User: A tryptophan sits on a helix at this site in the SWIB/MDM2 domain of human SMARCD2, and the binder is an antibody Fv.

Target: HQPPQYKLDPRLARLLGVHTQTRAAIMQALWLYIKHNQLQDGHEREYINCNRYFRQIFSCGRLRFSEIPMKLAGLLQH

Starting Fv: VH: QVQLVQSGAEVKKPGASVKVSCKASGYTFEIHDINWMRQAPGQGLEWMGWIDPFNGNTKYADKFQGRVTFTLDTSISTAYMELSRLRSDDTAVYYCARATIALGMALAYWGQGTLVTVSS VL: DVVMTQSPLSLPVTLGQPASISCRSSQSLVDSDGFNFLHWYLQKPGQSPQLLIYKASNRYSGVPDRFSGSGSGTDFTLKISRVEAEDVGVYYCMQNRHSPYTFGQGTKLEIK

This is the structural model for those sequences.
Amino acid sequence: HQPPQYKLDPRLARLLGVHTQTRAAIMQALWLYIKHNQLQDGHEREYINCNRYFRQIFSCGRLRFSEIPMKLAGLLQH
Amino acid sequence: QVQLVQSGAEVKKPGASVKVSCKASGYTFEIHDINWMRQAPGQGLEWMGWIDPFNGNTKYADKFQGRVTFTLDTSISTAYMELSRLRSDDTAVYYCARATIALGMALAYWGQGTLVTVSS
Amino acid sequence: DVVMTQSPLSLPVTLGQPASISCRSSQSLVDSDGFNFLHWYLQKPGQSPQLLIYKASNRYSGVPDRFSGSGSGTDFTLKISRVEAEDVGVYYCMQNRHSPYTFGQGTKLEIK
Repeated sequence: HQPPQYKLDPRLARLLGVHTQTRAAIMQALWLYIKHNQLQDGHEREYINCNRYFRQIFSCGRLRFSEIPMKLAGLLQH
Repeated sequence: QVQLVQSGAEVKKPGASVKVSCKASGYTFEIHDINWMRQAPGQGLEWMGWIDPFNGNTKYADKFQGRVTFTLDTSISTAYMELSRLRSDDTAVYYCARATIALGMALAYWGQGTLVTVSS
Repeated sequence: DVVMTQSPLSLPVTLGQPASISCRSSQSLVDSDGFNFLHWYLQKPGQSPQLLIYKASNRYSGVPDRFSGSGSGTDFTLKISRVEAEDVGVYYCMQNRHSPYTFGQGTKLEIK
């Protein structure tokens, strides 16, 4: 009845400050990181302009928030 | 539950200003854009702009630039829309709505609307 | 400004029959990855608009599966497979790919 928890890739764990969490909590933490680091594009509001850490973790310079669940699958272990 | 509750109906004379409030609850106010729309009686919806509560940045539709101002009071999770130099054709129901990033910034949550009537 | 053109503007439908609403945009609403920033809303009589379909084809939470969206680029369609009495209202398409965001004129669906 509890949602599954995942072990995070070390780079992601260091960025978010946690080692295991649910997918929902990880997504919320990523969104908070995005807001606090001003990564959301100022015009195309659906897009994230990656900083160097996001670029290392997600292997792209720019992404939509809606792409993150798919990219996250390779960064988590159950 | 996410809710947006707007201030009550207003009657104004031409040349006046109106300030509509939009109080948010059920989520972290600062991290989701608030959009403003209006709808004249018997007519369609018209987008007025958005505000990012995290940094206060705004985008106004060109039609309203110079007459509309979006502001915030984050201590009470409230967004405001002020429209100045009112004309009779500003008579409309004004809506606030929250954009949802996971849905392509679609407007999933709307306030109940605020009727503003401008008459001489 | 991106002009959003809906047809028809008035749509009388017999209960239980299908309905189809077209929305065309004056500029492409698709991004480089093939995602369309076109959304559908229903405004029931006396109510605020409610989200039905986001990004052209995705049903919002709680929306019945008789509603479906399709299309890409500049041509989009909302379909209701079997119209029910609670579907009465005005349907709007809306784009948020290009500023300013714009709505279609609305399609009034009513039971004949």

How should I read the comparisons?

Model: Every structure and binding outcome here is computed, not measured. Each mutant is compared with the parent, the best design so far. Binder residues carry HC (heavy chain) or LC (light chain) and are numbered sequentially along each chain. Unprefixed residues are the target's.

User: HC I31 touches W31, L32 and K35, HC I101 touches W31, E46 and F65, and HC A99 has no regular partner. Is HC I31N/A99Q/I101Y expected to enhance or reduce affinity?

Model: It is expected to reduce it. HC N31 keeps only W31, losing a backbone hydrogen bond, and HC Y101 keeps only F65. Thinner hydrophobic packing may be responsible.

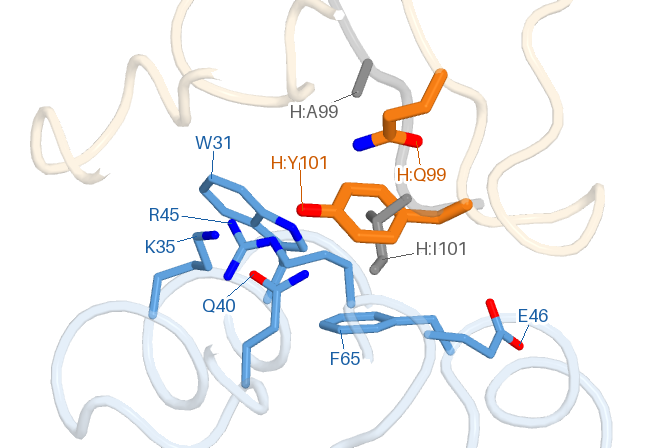
HC I101Y and A99Q appear with W31, E46 and F65 (old side chains gray, new orange, target blue). The close-ups each come from a single predicted structure, whose polar contacts are dashed; the text counts only contacts that most of the models share.

User: HC F54 rests against K35 and H36, while HC A102 grazes F65. Does HC F54H/A102L bind more tightly than the parent?

Model: Yes, it is predicted to, and it becomes the parent. HC H54 adds a hydrogen bond to the K35 backbone, and HC L102 reaches the hydrophobic M27, W31 and P69. Either could help.

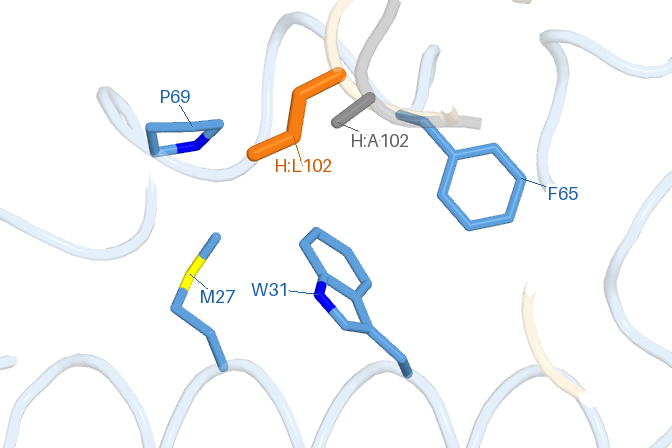
HC A102L is shown with M27, W31, F65 and P69.

User: HC I31 contacts W31 and L32, HC H54 meets K35 and H36, and LC D33 pairs with R64. Is HC I31E/H54W with LC D33E predicted to be the better binder?

Model: No, predicted far worse. LC E33 keeps the salt bridge, but HC E31 loses L32 and HC W54 lacks the hydrogen bond, suggesting trouble along the helix.

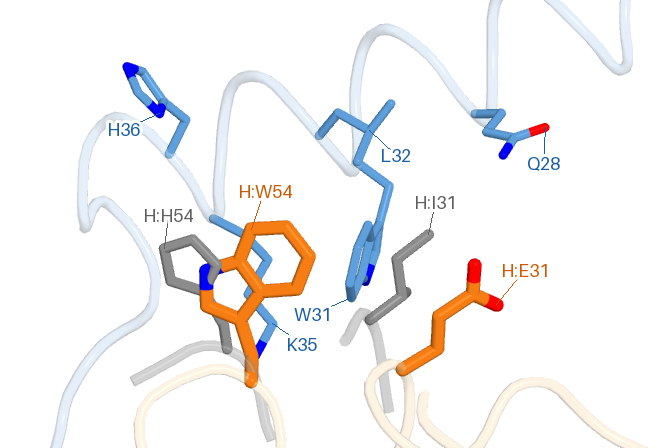
HC H54W and I31E appear with W31, L32, K35 and H36.

User: HC H54 hydrogen-bonds to the K35 backbone. Would HC H54F alone improve the binder?

Model: Probably not; predicted binding is worse. Phenylalanine still touches K35 and H36 but cannot form that bond. This position seems to prefer a polar side chain.

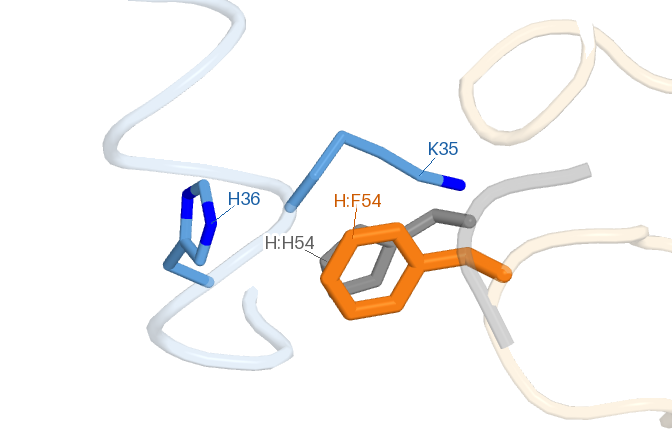
HC H54F is drawn with K35 and H36.

User: HC T28 hydrogen-bonds to Q28, HC T100 has no lasting contact, and LC F35 leans on R64. Should HC T28I/T100D with LC F35I raise or lower affinity?

Model: It is expected to raise it, and all three substitutions carry forward. HC I28 lies against Q28, LC I35 retains R64, and HC D100 remains unengaged. These contacts don't clearly explain the gain.

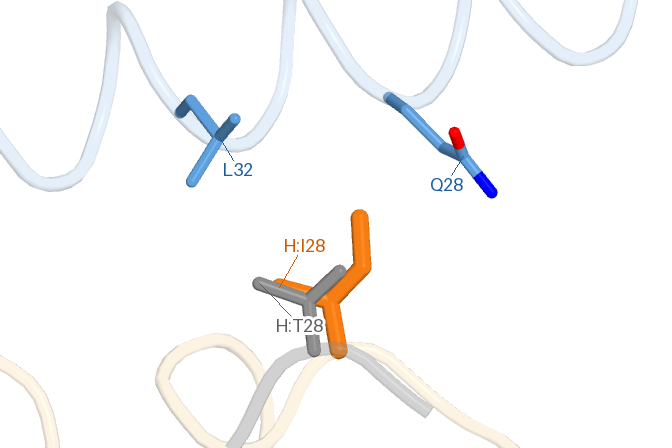
HC T28I is shown with Q28 and L32.

User: HC N57 makes no consistent contact. Does HC N57K bind more tightly than the parent?

Model: No, about as tightly in the prediction, so the parent stays. The lysine reaches G42, which probably offers too little surface to matter.

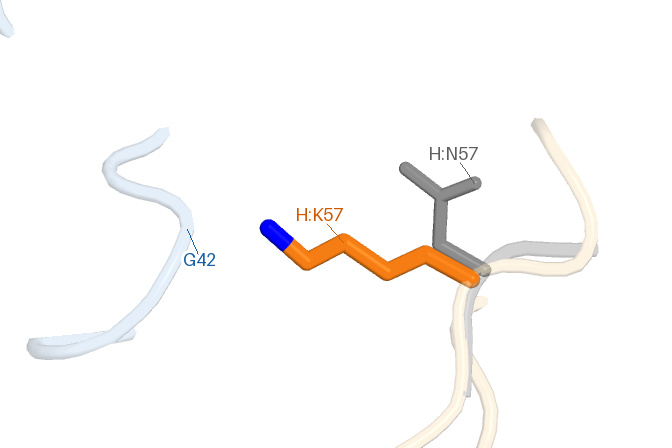
HC N57K appears with G42.

User: HC I101 touches W31 and F65, and HC L102 touches W31 and P69. Is HC I101P/L102I predicted to bind better?

Model: No, predicted worse. HC P101 loses W31, and HC I102 trades P69 for F65. Proline's rigidity or isoleucine's branching near the backbone may spoil the loop's fit.

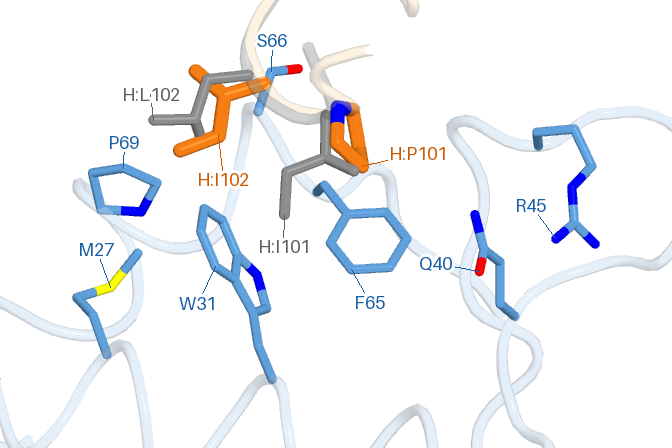
HC L102I and I101P are drawn with W31, F65 and P69.

User: HC I31 sits against W31 and L32. Would HC I31N alone make the binder better?

Model: Probably not; it looks far worse, and no reliable binding arrangement is predicted. A small polar amide presumably substitutes poorly for isoleucine against two hydrophobic residues.

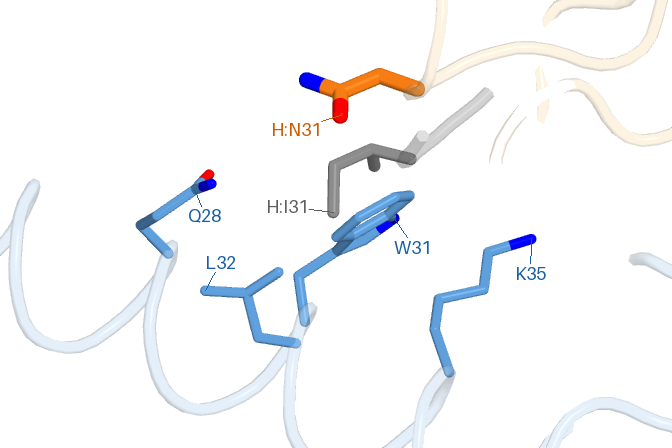
HC I31N is shown with Q28, W31, L32 and K35.

User: HC I28 touches Q28, LC D33 bonds with Y47 and R64, and LC R97 pairs with E44. Is HC I28Q with LC D33W/R97Y expected to enhance or reduce affinity?

Model: Expected to reduce it. HC Q28 shifts to L32, LC W33 lies on Y47 and R64, and LC Y97 skims Y47. The new packing probably cannot repay the lost salt bridges.

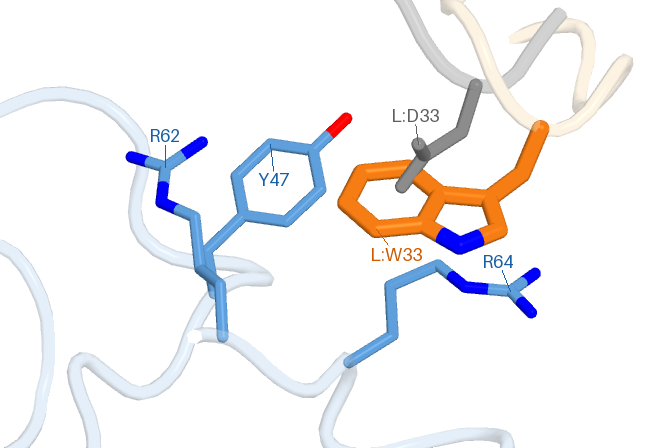
LC D33W appears with Y47, R62 and R64.

User: With HC I28 on Q28 and HC H54 on K35 and H36, does HC I28Q/H54W tighten binding?

Model: No, predicted binding is far weaker. HC Q28 only brushes the helix. HC W54 keeps the hydrogen bond and adds L32, but HC I31 loses L32 and HC L102 leaves W31 and P69. The bulky ring may displace other contacts.

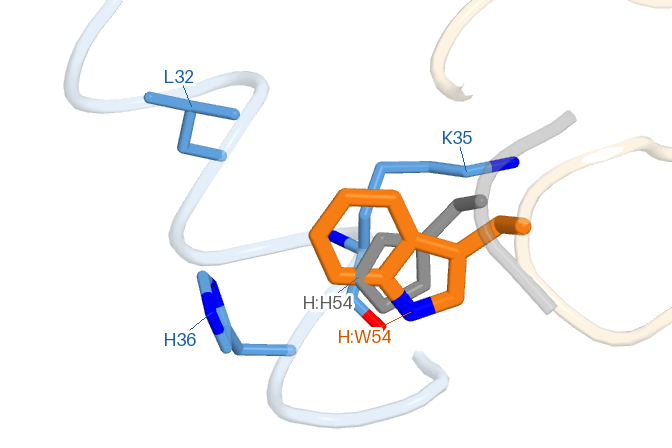
HC H54W is drawn with L32, K35 and H36.

User: HC I31 contacts W31 and L32, HC D52 forms salt bridges with K35 and R45, and HC G104 grazes E46. Is HC I31Q/D52A/G104R predicted to be the better binder?

Model: No, predicted far worse, with no dependable structure to inspect. Removing both a hydrophobic contact and a charge partner is plausibly costly, though the three effects can't be separated.

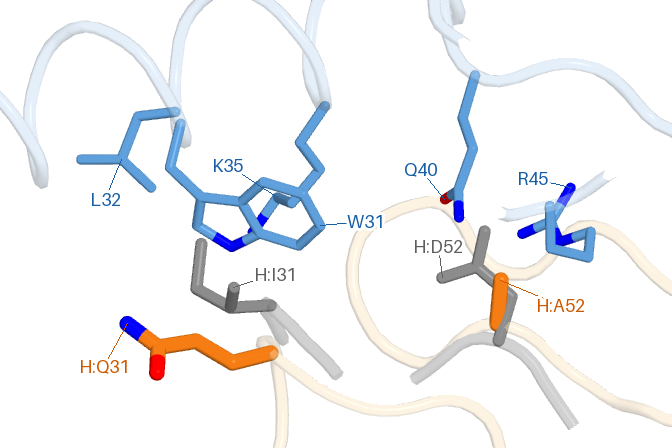
HC I31Q and D52A appear with W31, L32, K35 and R45.

User: HC I28 meets Q28, and HC H54 meets K35 and H36. Would HC I28Y/H54D improve things?

Model: Probably not; predicted binding looks unchanged. HC Y28 keeps Q28. HC D54 gives up H36 and the backbone bond but still touches K35 and hydrogen-bonds to Q38, which may compensate.

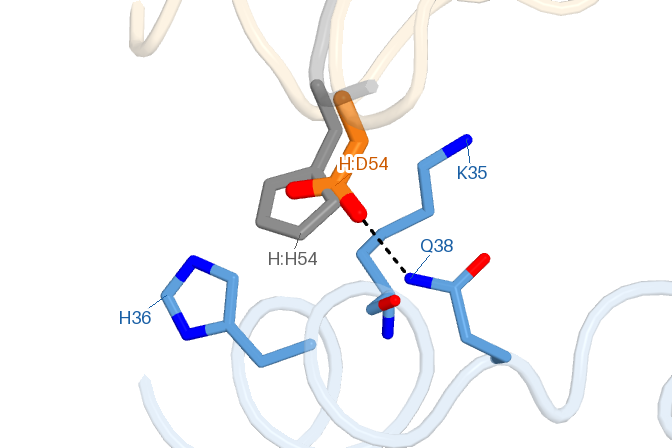
HC H54D is shown with K35, H36 and Q38.

User: HC A99 has no stable partner, and HC I101 touches W31 and F65. Should HC A99D/I101F strengthen or weaken affinity?

Model: It is expected to do neither. HC D99 stays unengaged, while HC F101 keeps both partners and adds a backbone hydrogen bond with S66. HC L102 loses W31, perhaps cancelling any gain.

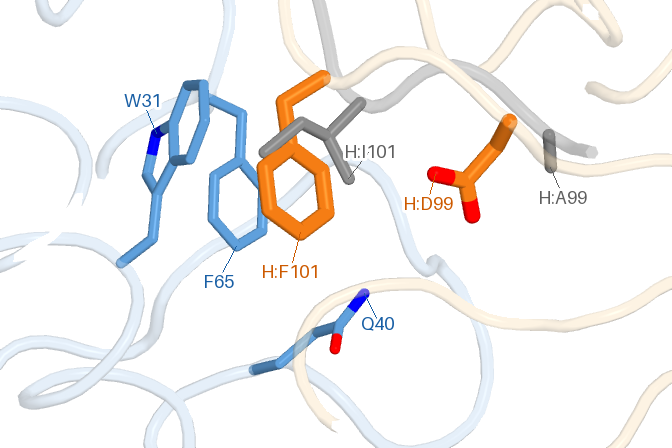
HC I101F and A99D are drawn with W31, Q40 and F65.

User: HC I31 touches W31 and L32, HC I101 touches W31 and F65, and LC I35 touches R64. Does HC I31L/I101Y with LC I35F bind more tightly than the parent?

Model: No, far less tightly, as modelled. All three keep their partners, with HC L31 adding Q28 and LC F35 adding E46. However, HC L102 loses W31 and P69, and HC H54 loses H36, so shape may matter as much as hydrophobicity.

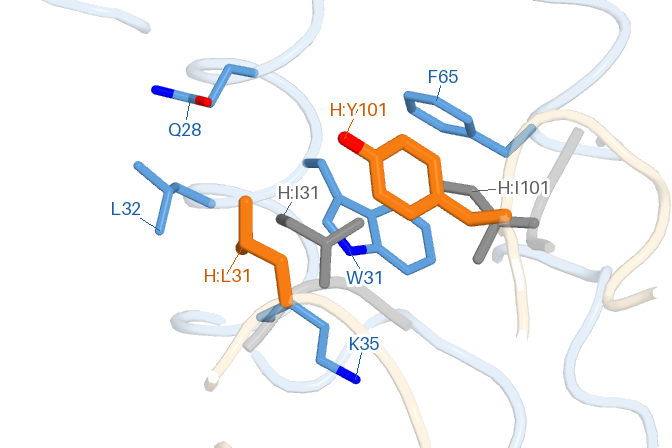
HC I31L and I101Y appear with Q28, W31, L32 and F65.

User: HC H54 lies against K35 and H36, and LC F37 against E46. Is HC H54W with LC F37G predicted to bind better?

Model: No, predicted far worse. HC W54 preserves the local contacts, but LC G37 loses E46, and HC I28, I31 and L102 each lose packing. Added bulk, the missing LC ring or both could be responsible.

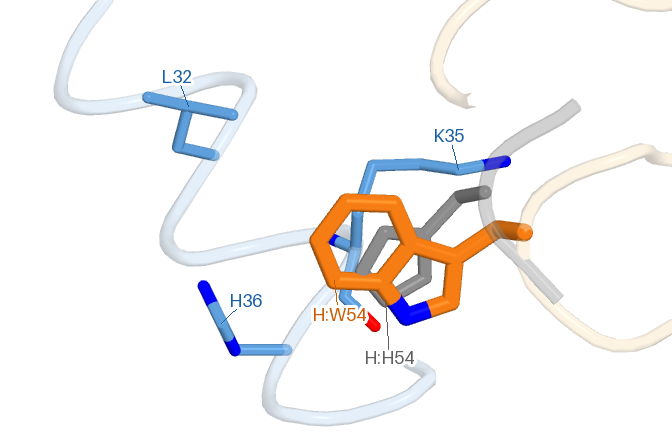
HC H54W is shown with L32, K35 and H36.

User: HC G104 only brushes E46. Would HC G104N make the binder better?

Model: Probably, yes; predicted binding improves slightly, making this the parent. HC N104 lightly touches E46 and R64. LC D31 regains a salt bridge with R64 while LC R97 loses its own with E44, so the benefit may be indirect.

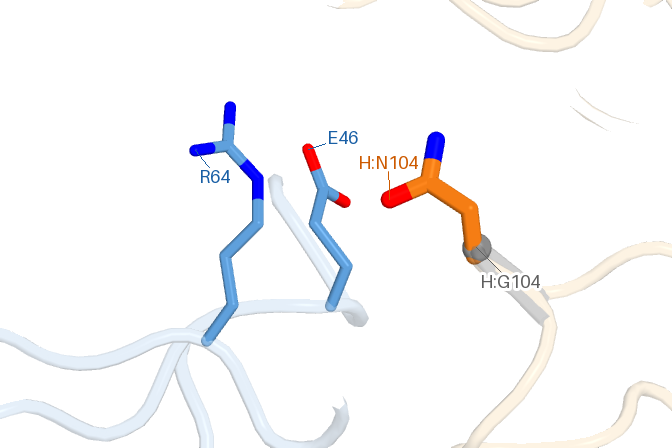
HC G104N is drawn with E46 and R64.

User: HC L102 rests on W31 and P69. Is HC L102Y expected to enhance or reduce affinity?

Model: Expected to reduce it greatly. Tyrosine contacts M27 and F65 instead, and HC I28 and E30 lose packing on the helix. The ring is probably too large for leucine's place.

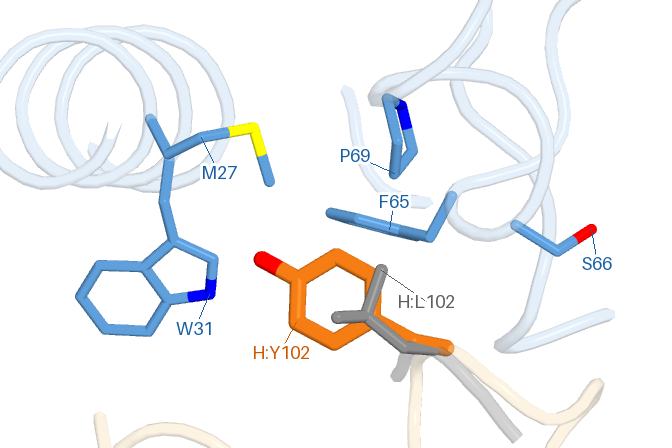
HC L102Y appears with M27, W31, F65 and P69.

User: HC H54 touches K35 and H36 and bonds to the K35 backbone. Does HC H54E bind more tightly than the parent?

Model: No, it is predicted to bind about as tightly. Glutamate keeps the packing without that bond. Its charge near K35, or a new hydrogen bond from HC N55 to Q38, may compensate.

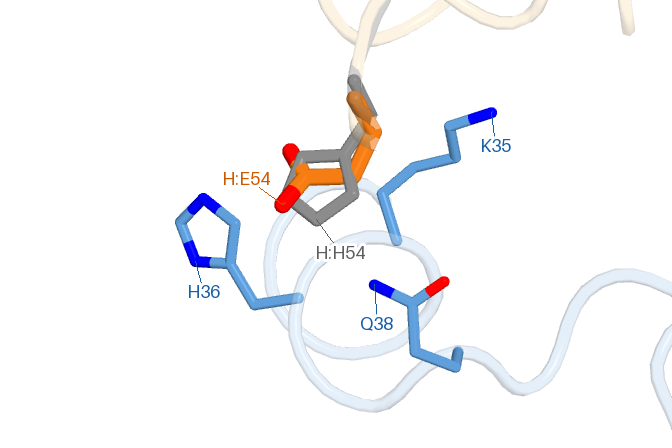
HC H54E is shown with K35, H36 and Q38.

User: Which design ranks highest overall?

Model: The one carrying HC T28I, F54H, T100D, A102L and G104N with LC F35I. It is predicted to bind far better than the starting Fv, and its interface is modelled with confidence.

Its sequence: VH: QVQLVQSGAEVKKPGASVKVSCKASGYIFEIHDINWMRQAPGQGLEWMGWIDPHNGNTKYADKFQGRVTFTLDTSISTAYMELSRLRSDDTAVYYCARADILLNMALAYWGQGTLVTVSS VL: DVVMTQSPLSLPVTLGQPASISCRSSQSLVDSDGINFLHWYLQKPGQSPQLLIYKASNRYSGVPDRFSGSGSGTDFTLKISRVEAEDVGVYYCMQNRHSPYTFGQGTKLEIK

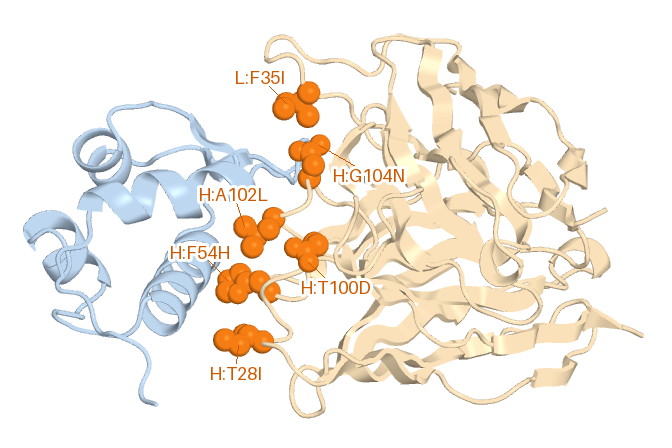
The whole complex shows the target in pale blue, the binder in pale orange and the substituted side chains as orange spheres.

User: What does this target want from a binder?

Model: The predictions favor closely fitting aliphatic side chains around W31: HC I31 against W31 and L32, and HC L102 against W31 and P69. Asparagine at the first or tyrosine at the second is enough to weaken predicted binding sharply. HC 101 suits a hydrophobic residue spanning W31 and F65, either isoleucine or apparently phenylalanine.

Beside K35, they favor a polar residue at HC 54. Histidine and glutamate are comparable, aspartate seems tolerated, and phenylalanine is worse.

The favored design also meets the target's basic residues with acids: HC D33 at R45, HC D52 at K35 and R45, and LC D31 and D33 at R64. HC W50, HC M105 and LC F37 cover R45 and E46. Removing the acids at HC 52 or LC 33, stripping LC F37 to glycine, and placing tryptophan at HC 54 or tyrosine at HC 101 all look worth avoiding, although that evidence comes only from combined substitutions.